# Side-chain requirements of a minibinder against UPF0291 protein BBR47_33060

The target is the UPF0291 protein BBR47_33060 from Bacillota, and the sequence used here may represent one domain of it. The binding site lies mostly on helices, with a few loop residues, and mixes hydrophobic with charged side chains.

Target sequence: MVSDAEIKRINELVKKSREEGLTEEEKLEQKALRQKYIDAVKLSLRANLDSIRYVEDLEENKPKQ

Starting design, a minibinder of 81 residues: SPGFEFVLMIPVWDEENDEPVMAVVVMRSDSALRAFKDAALRNLDDASDYPALERIVERLDGVRVRRLSNDEEEIRRFLRQ

Backbone model:
Amino acid sequence: MVSDAEIKRINELVKKSREEGLTEEEKLEQKALRQKYIDAVKLSLRANLDSIRYVEDLEENKPKQ
Amino acid sequence: SPGFEFVLMIPVWDEENDEPVMAVVVMRSDSALRAFKDAALRNLDDASDYPALERIVERLDGVRVRRLSNDEEEIRRFLRQ
Repeated sequence: MVSDAEIKRINELVKKSREEGLTEEEKLEQKALRQKYIDAVKLSLRANLDSIRYVEDLEENKPKQ
Repeated sequence: SPGFEFVLMIPVWDEENDEPVMAVVVMRSDSALRAFKDAALRNLDDASDYPALERIVERLDGVRVRRLSNDEEEIRRFLRQ
């Protein structure tokens, strides 16, 4: 899970990267936050897509996995 | 078209611009929705990155995607559809 503070920090680092560049410590921080964000996106996307229901599925016409 | 569309707003990464973005996926039919769901779940790594997501969507009939920048007003306008 990515906190609001972490999202704000991601956006700060993007802006700084474009305007000034990042220190080596900030590059490492950006990589870690990027990966945390991407992992959270994958979990959220899977959950959201899995929640989609089709009328066919509710009528018990589901294909077997 | 006066038909019903399915809309999904997904925060994703944009590897080309090295930034988070909001992706908006529009699906014009139940079959388009099913096709997108199946393709995205099969390729979650690609679906989580805007350029790769765009390539997934290009192969699907009845599915469109666009990237929204940080324009909050555009996001609100989109959500009212």

All structures and binding outcomes described here come from computation, and none from measurement. Each variant is made from and compared with the template, the best design up to that point.

## 1. I56L

I56L, in helix 3 of the binder, is predicted to strengthen binding. Neither isoleucine nor leucine makes a lasting contact with the target, although binder E72 now rests against target I7. The effect may be indirect, since moving a side-chain branch can adjust the binder's own packing. L56 enters the template.

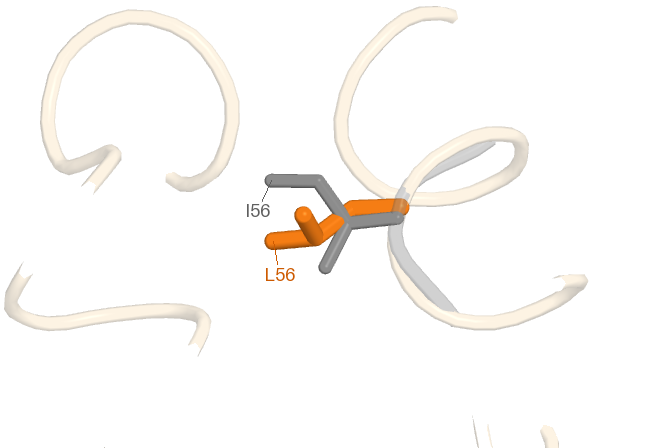
I56L, with the old side chain in gray and the new in orange; target residues, blue in other close-ups, are too distant to be drawn. These views use one predicted model apiece and draw its polar contacts as dashes; some don't hold up in repeat predictions, and the text doesn't count them.

## 2. K37W and L44D

Combining K37W in helix 1 with L44D in helix 2 is predicted to weaken binding severely. In the template, K37 lies against target L49, I52 and Y54 and hydrogen-bonds to the I52 backbone, while L44 meets target K42, L45 and R46. The variant cannot be placed reliably on the target. A bulky ring or a carboxylate could each disrupt this largely nonpolar packing, but their effects cannot be separated.

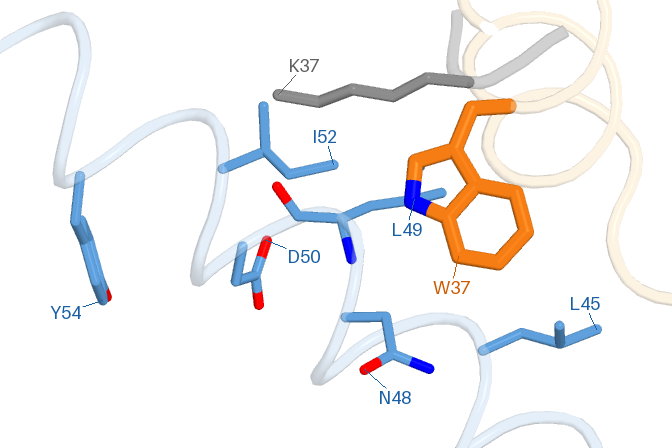
K37W, shown with target residues including L49, I52 and Y54.

## 3. R34W and K37V

The helix 1 pair R34W and K37V weakens predicted binding. Binder R34 contacts target Y54 and forms a salt bridge with E56, whereas tryptophan lies against target I52, R53 and E56 with no charge to offer. V37 still reaches target L49 and I52 but gives up Y54 and the backbone hydrogen bond. The new packing apparently fails to repay the lost polar interactions, though either mutation could be responsible.

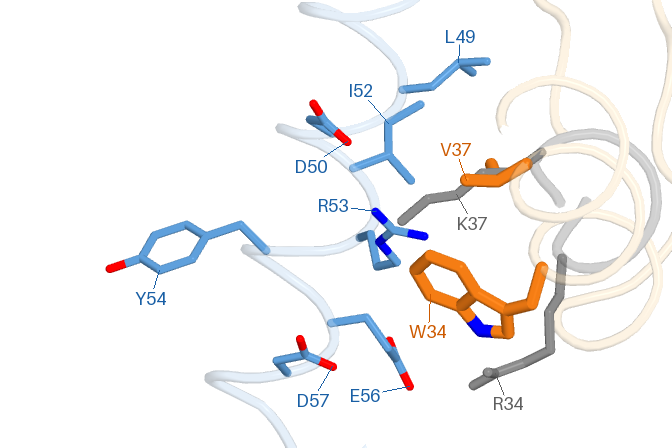
R34W and K37V, with target residues including L49, I52, R53, Y54 and E56.

## 4. F36D

With F36D in helix 1, binding is predicted to weaken greatly. F36 only grazes target L49, yet the aspartate variant yields no dependable model of the complex. So small a contact hardly explains the loss. The ring may instead support the binder's fold, a role that a short, charged side chain would fill poorly.

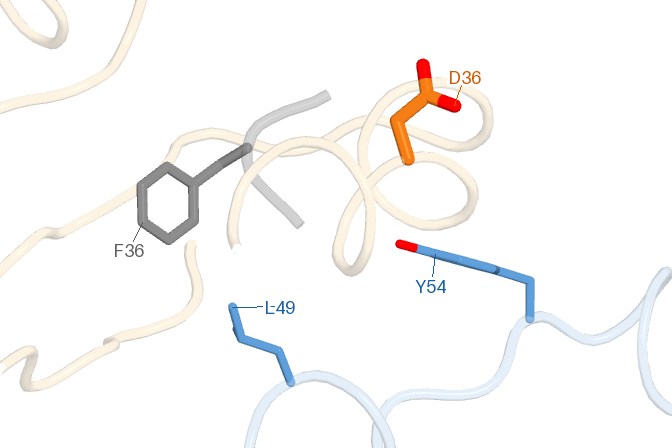
F36D laid onto the earlier design's pose, with target L49 and Y54.

## 5. R76A

R76A, in helix 4, is predicted to strengthen binding. Alanine keeps contact with target D4 but loses the arginine's salt bridge to it. Elsewhere, binder D18 gains a hydrogen bond to target Q30, and binder L44 leaves target K42. The cause is unclear, but a salt bridge can be worth little once the costs of shedding water and ordering a long side chain are paid. A76 is carried forward.

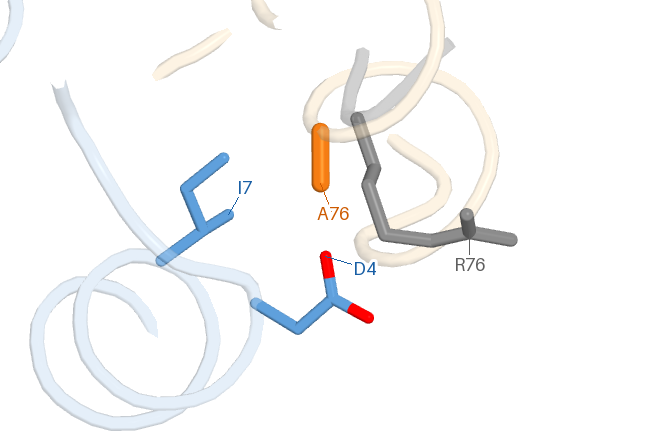
R76A beside target D4 and I7.

## 6. W13V

A large weakening of binding is predicted for W13V in strand 1. Tryptophan spans target I10, R34, Y37 and I38, while valine reaches only the last two. Binder D18 shifts from target Q30 to target R34, and binder K37 gains a hydrogen bond to the target L49 backbone. These adjustments seem unable to replace the broad indole ring, which covers several target side chains at once.

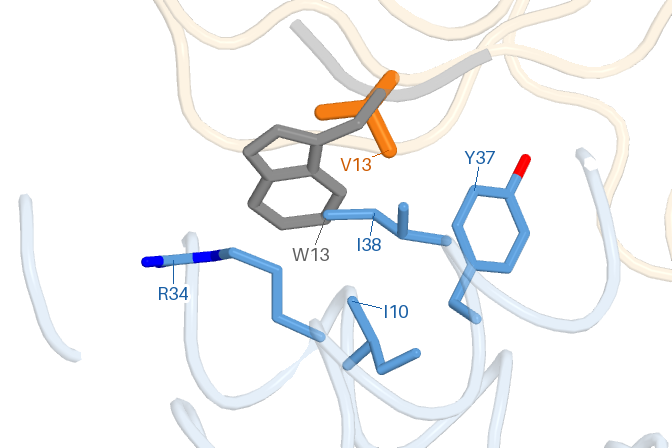
W13V with target I10, R34, Y37 and I38.

## 7. E72W

E72W, in helix 4, is predicted to weaken binding sharply. Glutamate lies against target I7 and K8 and hydrogen-bonds to N11, but tryptophan finds no stable partner. Binder N70 also loses its bond to N11, and binder I75 separates from target I7 and Y37. This wider loss suggests that E72 helps seat the helix.

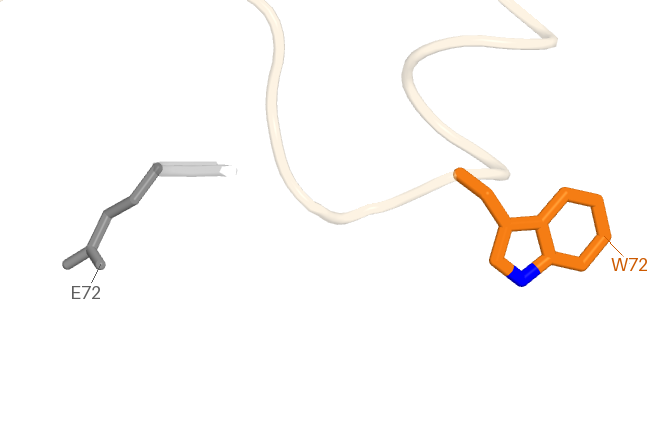
E72W, with the old binder laid onto the new pose and no target residue near enough to draw.

## 8. L33A

L33A, in helix 1, strengthens predicted binding. Leucine contacts target I52 and Y54, and alanine retains only Y54. Binder I10, D18 and P20 gain contacts with target N48, V14 and I7, respectively, while hydrogen bonds to target Q30 and I52 disappear, as does the salt bridge from binder R80 to target D4. The smaller residue may let the whole binder settle differently. The template now carries A33.

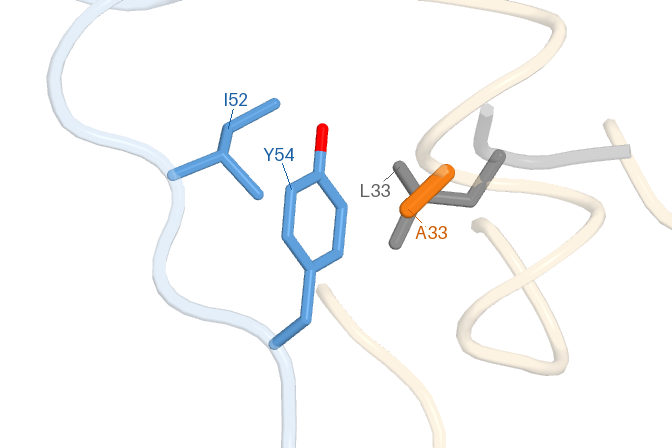
L33A next to target I52 and Y54.

## 9. D30W

Binding is predicted to weaken with D30W in helix 1. Although close to the like charge of target E56, aspartate contacts target Y54 and V55 and hydrogen-bonds to the backbone of V55 and E56. Tryptophan holds none of these. The three contacts gained with A33 also vanish, while some others return. A small hydrogen-bond acceptor probably suits this stretch of backbone better than a large ring does.

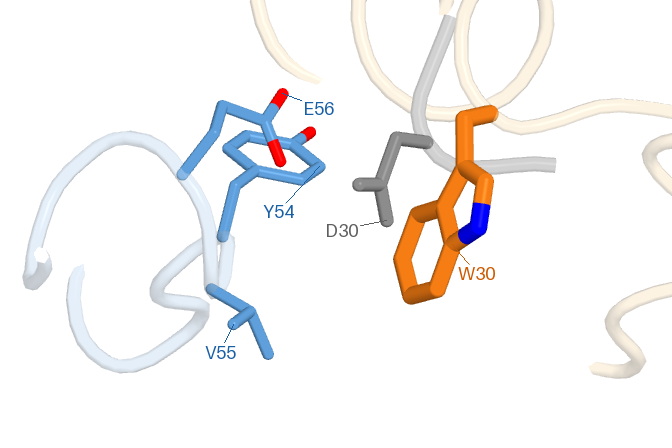
D30W with target Y54, V55 and E56.

## 10. D30R and K37R

Together, D30R and K37R are predicted to weaken binding. R30 is opposite in charge to target E56 but only brushes it, and the aspartate's backbone hydrogen bonds are gone. R37 adds target I52 to the lysine's L49 contact, yet brings its positive charge near target R53. Lost hydrogen bonds and repulsion are both plausible causes, and this pair does not distinguish them.

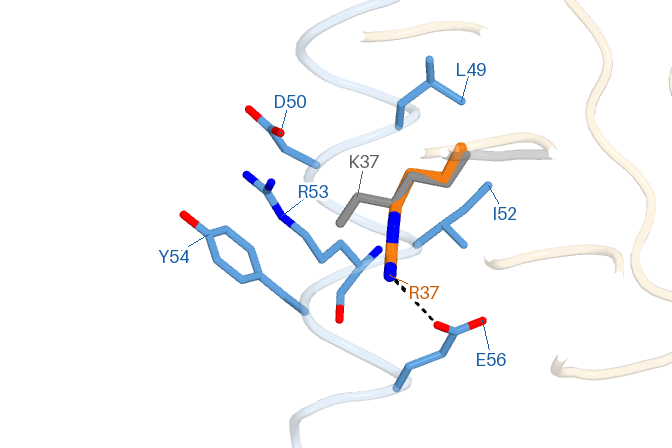
K37R among target residues including L49, I52 and R53.

## 11. P11I

P11I, in strand 1, is predicted to weaken binding markedly. Proline lightly touches target Y37, V41 and S44, whereas isoleucine presses against Y37 alone. The neighbouring binder V12 loses its backbone hydrogen bond to Y37, and binder D18 and P20 part from target V14 and I7. Proline's constrained backbone may hold the strand in the shape these interactions need.

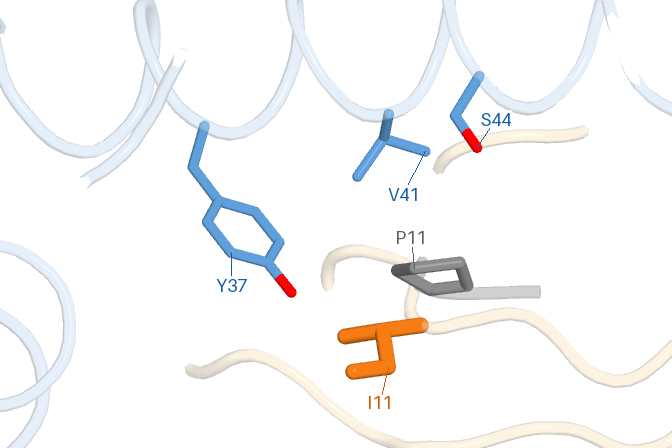
P11I with target Y37, V41 and S44.

## 12. A33Y

For A33Y, the prediction is weaker binding. Tyrosine contacts target I52 in place of Y54, and binder D30 loses both its Y54 contact and its hydrogen bond to the target V55 backbone. Although binder K37 gains a bond to the target L49 backbone, the large ring appears to displace this end of helix 1 from the target loop.

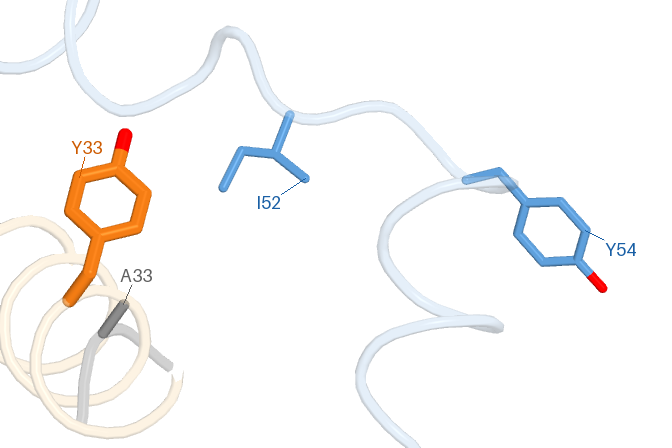
A33Y beside target I52 and Y54.

## 13. V21A and A33L

V21A in strand 2, combined with A33L, is predicted to strengthen binding. Leucine again contacts both target I52 and Y54, while residue 21 only skims target Y37 before and after. Binder P11 now rests on target V41, and binder E19 gains contact with target V14 and a salt bridge with R18. Binder I10, W13 and D18 each lose a contact.

Both mutations enter the template. Because L33 is restored, this design differs from variant 5 only by V21A and ranks above it, which supports a benefit from A21 when position 33 is leucine. The separate effect of A33L here is unknown.

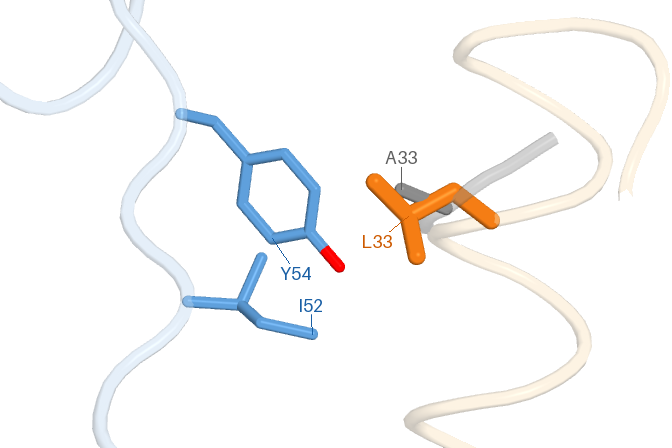
A33L with target I52 and Y54.

## 14. E72I

E72I is predicted to weaken binding substantially. Isoleucine cannot reproduce the glutamate's hydrogen bond to target N11, and it also loses the contact with K8. Further away, binder P11 leaves target V41, binder K37 loses its bond to the target L49 backbone, and binder S48 replaces D45 in packing against target K42. A hydrophobic residue smaller than tryptophan thus appears to disturb the interface too.

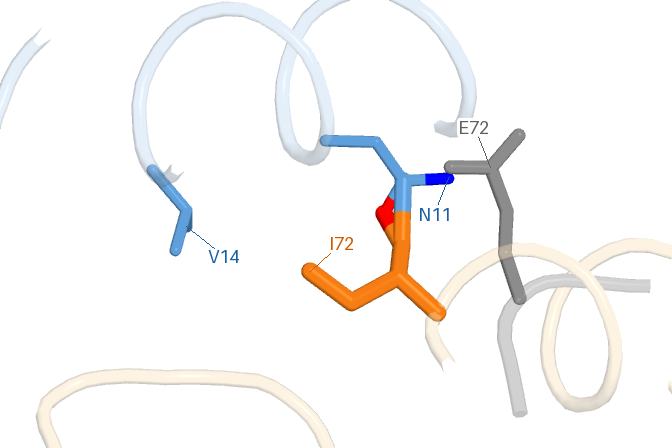
E72I, with the old binder laid onto the new pose and target N11 and V14 drawn.

## 15. A21L

The strand 2 mutation A21L weakens predicted binding. Like alanine, leucine makes only marginal contact with target Y37. Binder W13 and A76 gain contacts with target I10 and D4, but binder E19 leaves target V14 and binder N70 loses its hydrogen bond to target N11. Consistent with the valine comparison, bulk at position 21 may act indirectly, by shifting other interface residues.

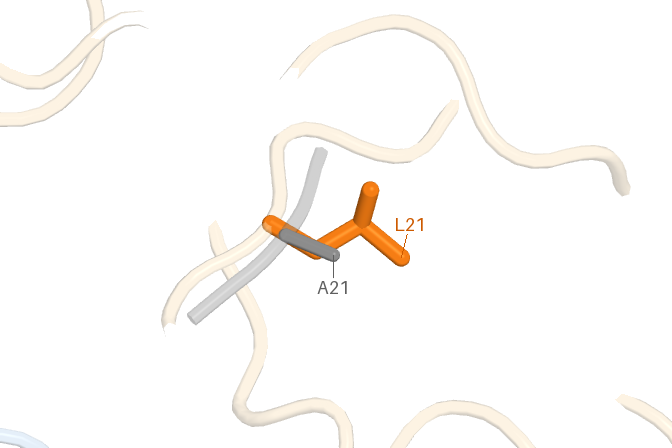
A21L, with no target residue close enough to be shown.

## 16. E72M

With E72M, predicted binding weakens greatly. Methionine keeps neither the contact with target K8 nor the hydrogen bond to N11, and binder P11, K37 and D45 lose the same interactions as with isoleucine. Since methionine is flexible and similar to glutamate in length, the three replacements together point to the carboxylate as the feature that matters.

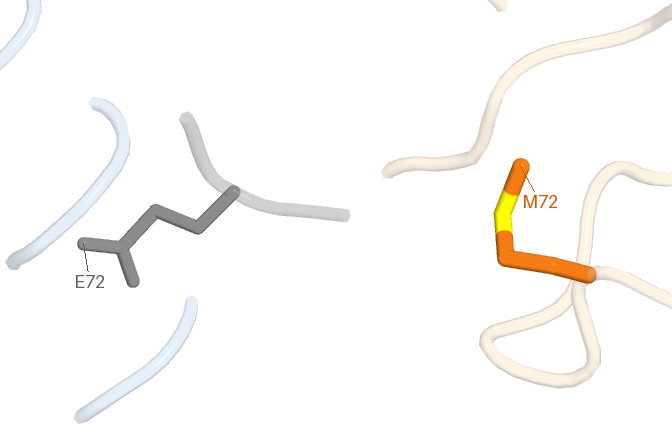
E72M, with the old binder laid onto the new pose and no target residue within drawing distance.

## 17. F78Q

F78Q, in helix 4, is predicted to weaken binding severely. Phenylalanine has only a glancing contact with target S44, and glutamine has no persistent one. Binder P11 loses target V41, while binder K37 loses target Y54 and its bond to the L49 backbone. As with F36, the ring probably matters more for the binder's internal packing than for direct contact.

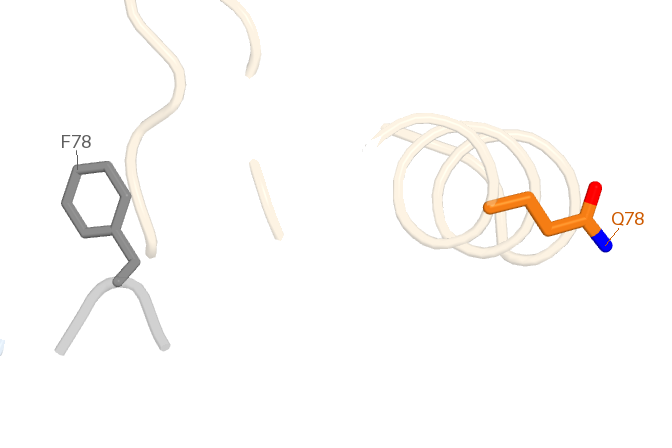
F78Q, with the old binder laid onto the new pose and no target residue near enough to show.

## The final design and what the target favors

Variant 13 is the best overall. It differs from the start by V21A, I56L and R76A and is predicted to bind far more strongly, with a confidently modelled interface.

Final sequence: SPGFEFVLMIPVWDEENDEPAMAVVVMRSDSALRAFKDAALRNLDDASDYPALERLVERLDGVRVRRLSNDEEEIARFLRQ

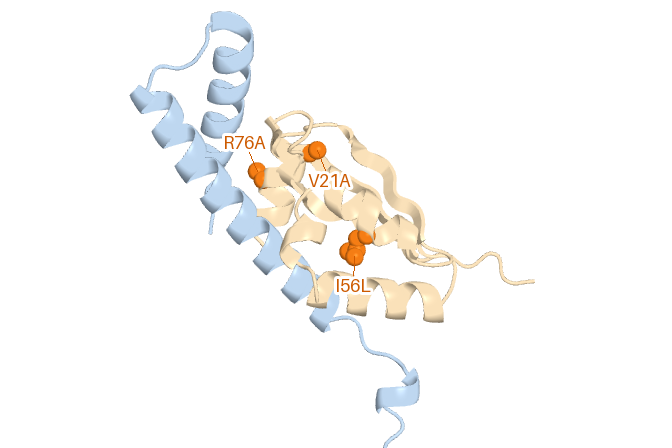
The whole final complex, with the target in pale blue, the binder in pale orange and side chains that differ from the start as orange spheres.

Around target Y37 and I38, the predictions favor a broad aromatic side chain at binder position 13 and proline at 11, beside the backbone hydrogen bond made by V12. Binder P20, I75 and L79 also pack against Y37. Along the target stretch from L45 to Y54, the modelled interface rests on hydrophobic binder residues I10, L33, F36, L41 and L44. Position 33 accommodates leucine or alanine, whereas tyrosine is disfavored.

Among polar residues, the clearest preference is for glutamate at binder position 72, which joins N70 in hydrogen-bonding to target N11. Aspartate is favored at binder position 30, near the target backbone. Binder R34 and K37 appear worth keeping, although they, like L44, are tested only in paired mutations. Binder D18, E19, D45 and R80 supply further salt bridges, to target R34, R18, K42 and D4, respectively.

Where the binder makes little direct contact, the predictions favor alanine at 21, leucine at 56 and phenylalanine at 36 and 78, and alanine also suffices at 76. They argue against shrinking W13, replacing these phenylalanines with polar residues, or trading well-placed hydrogen bonds for hydrophobic bulk.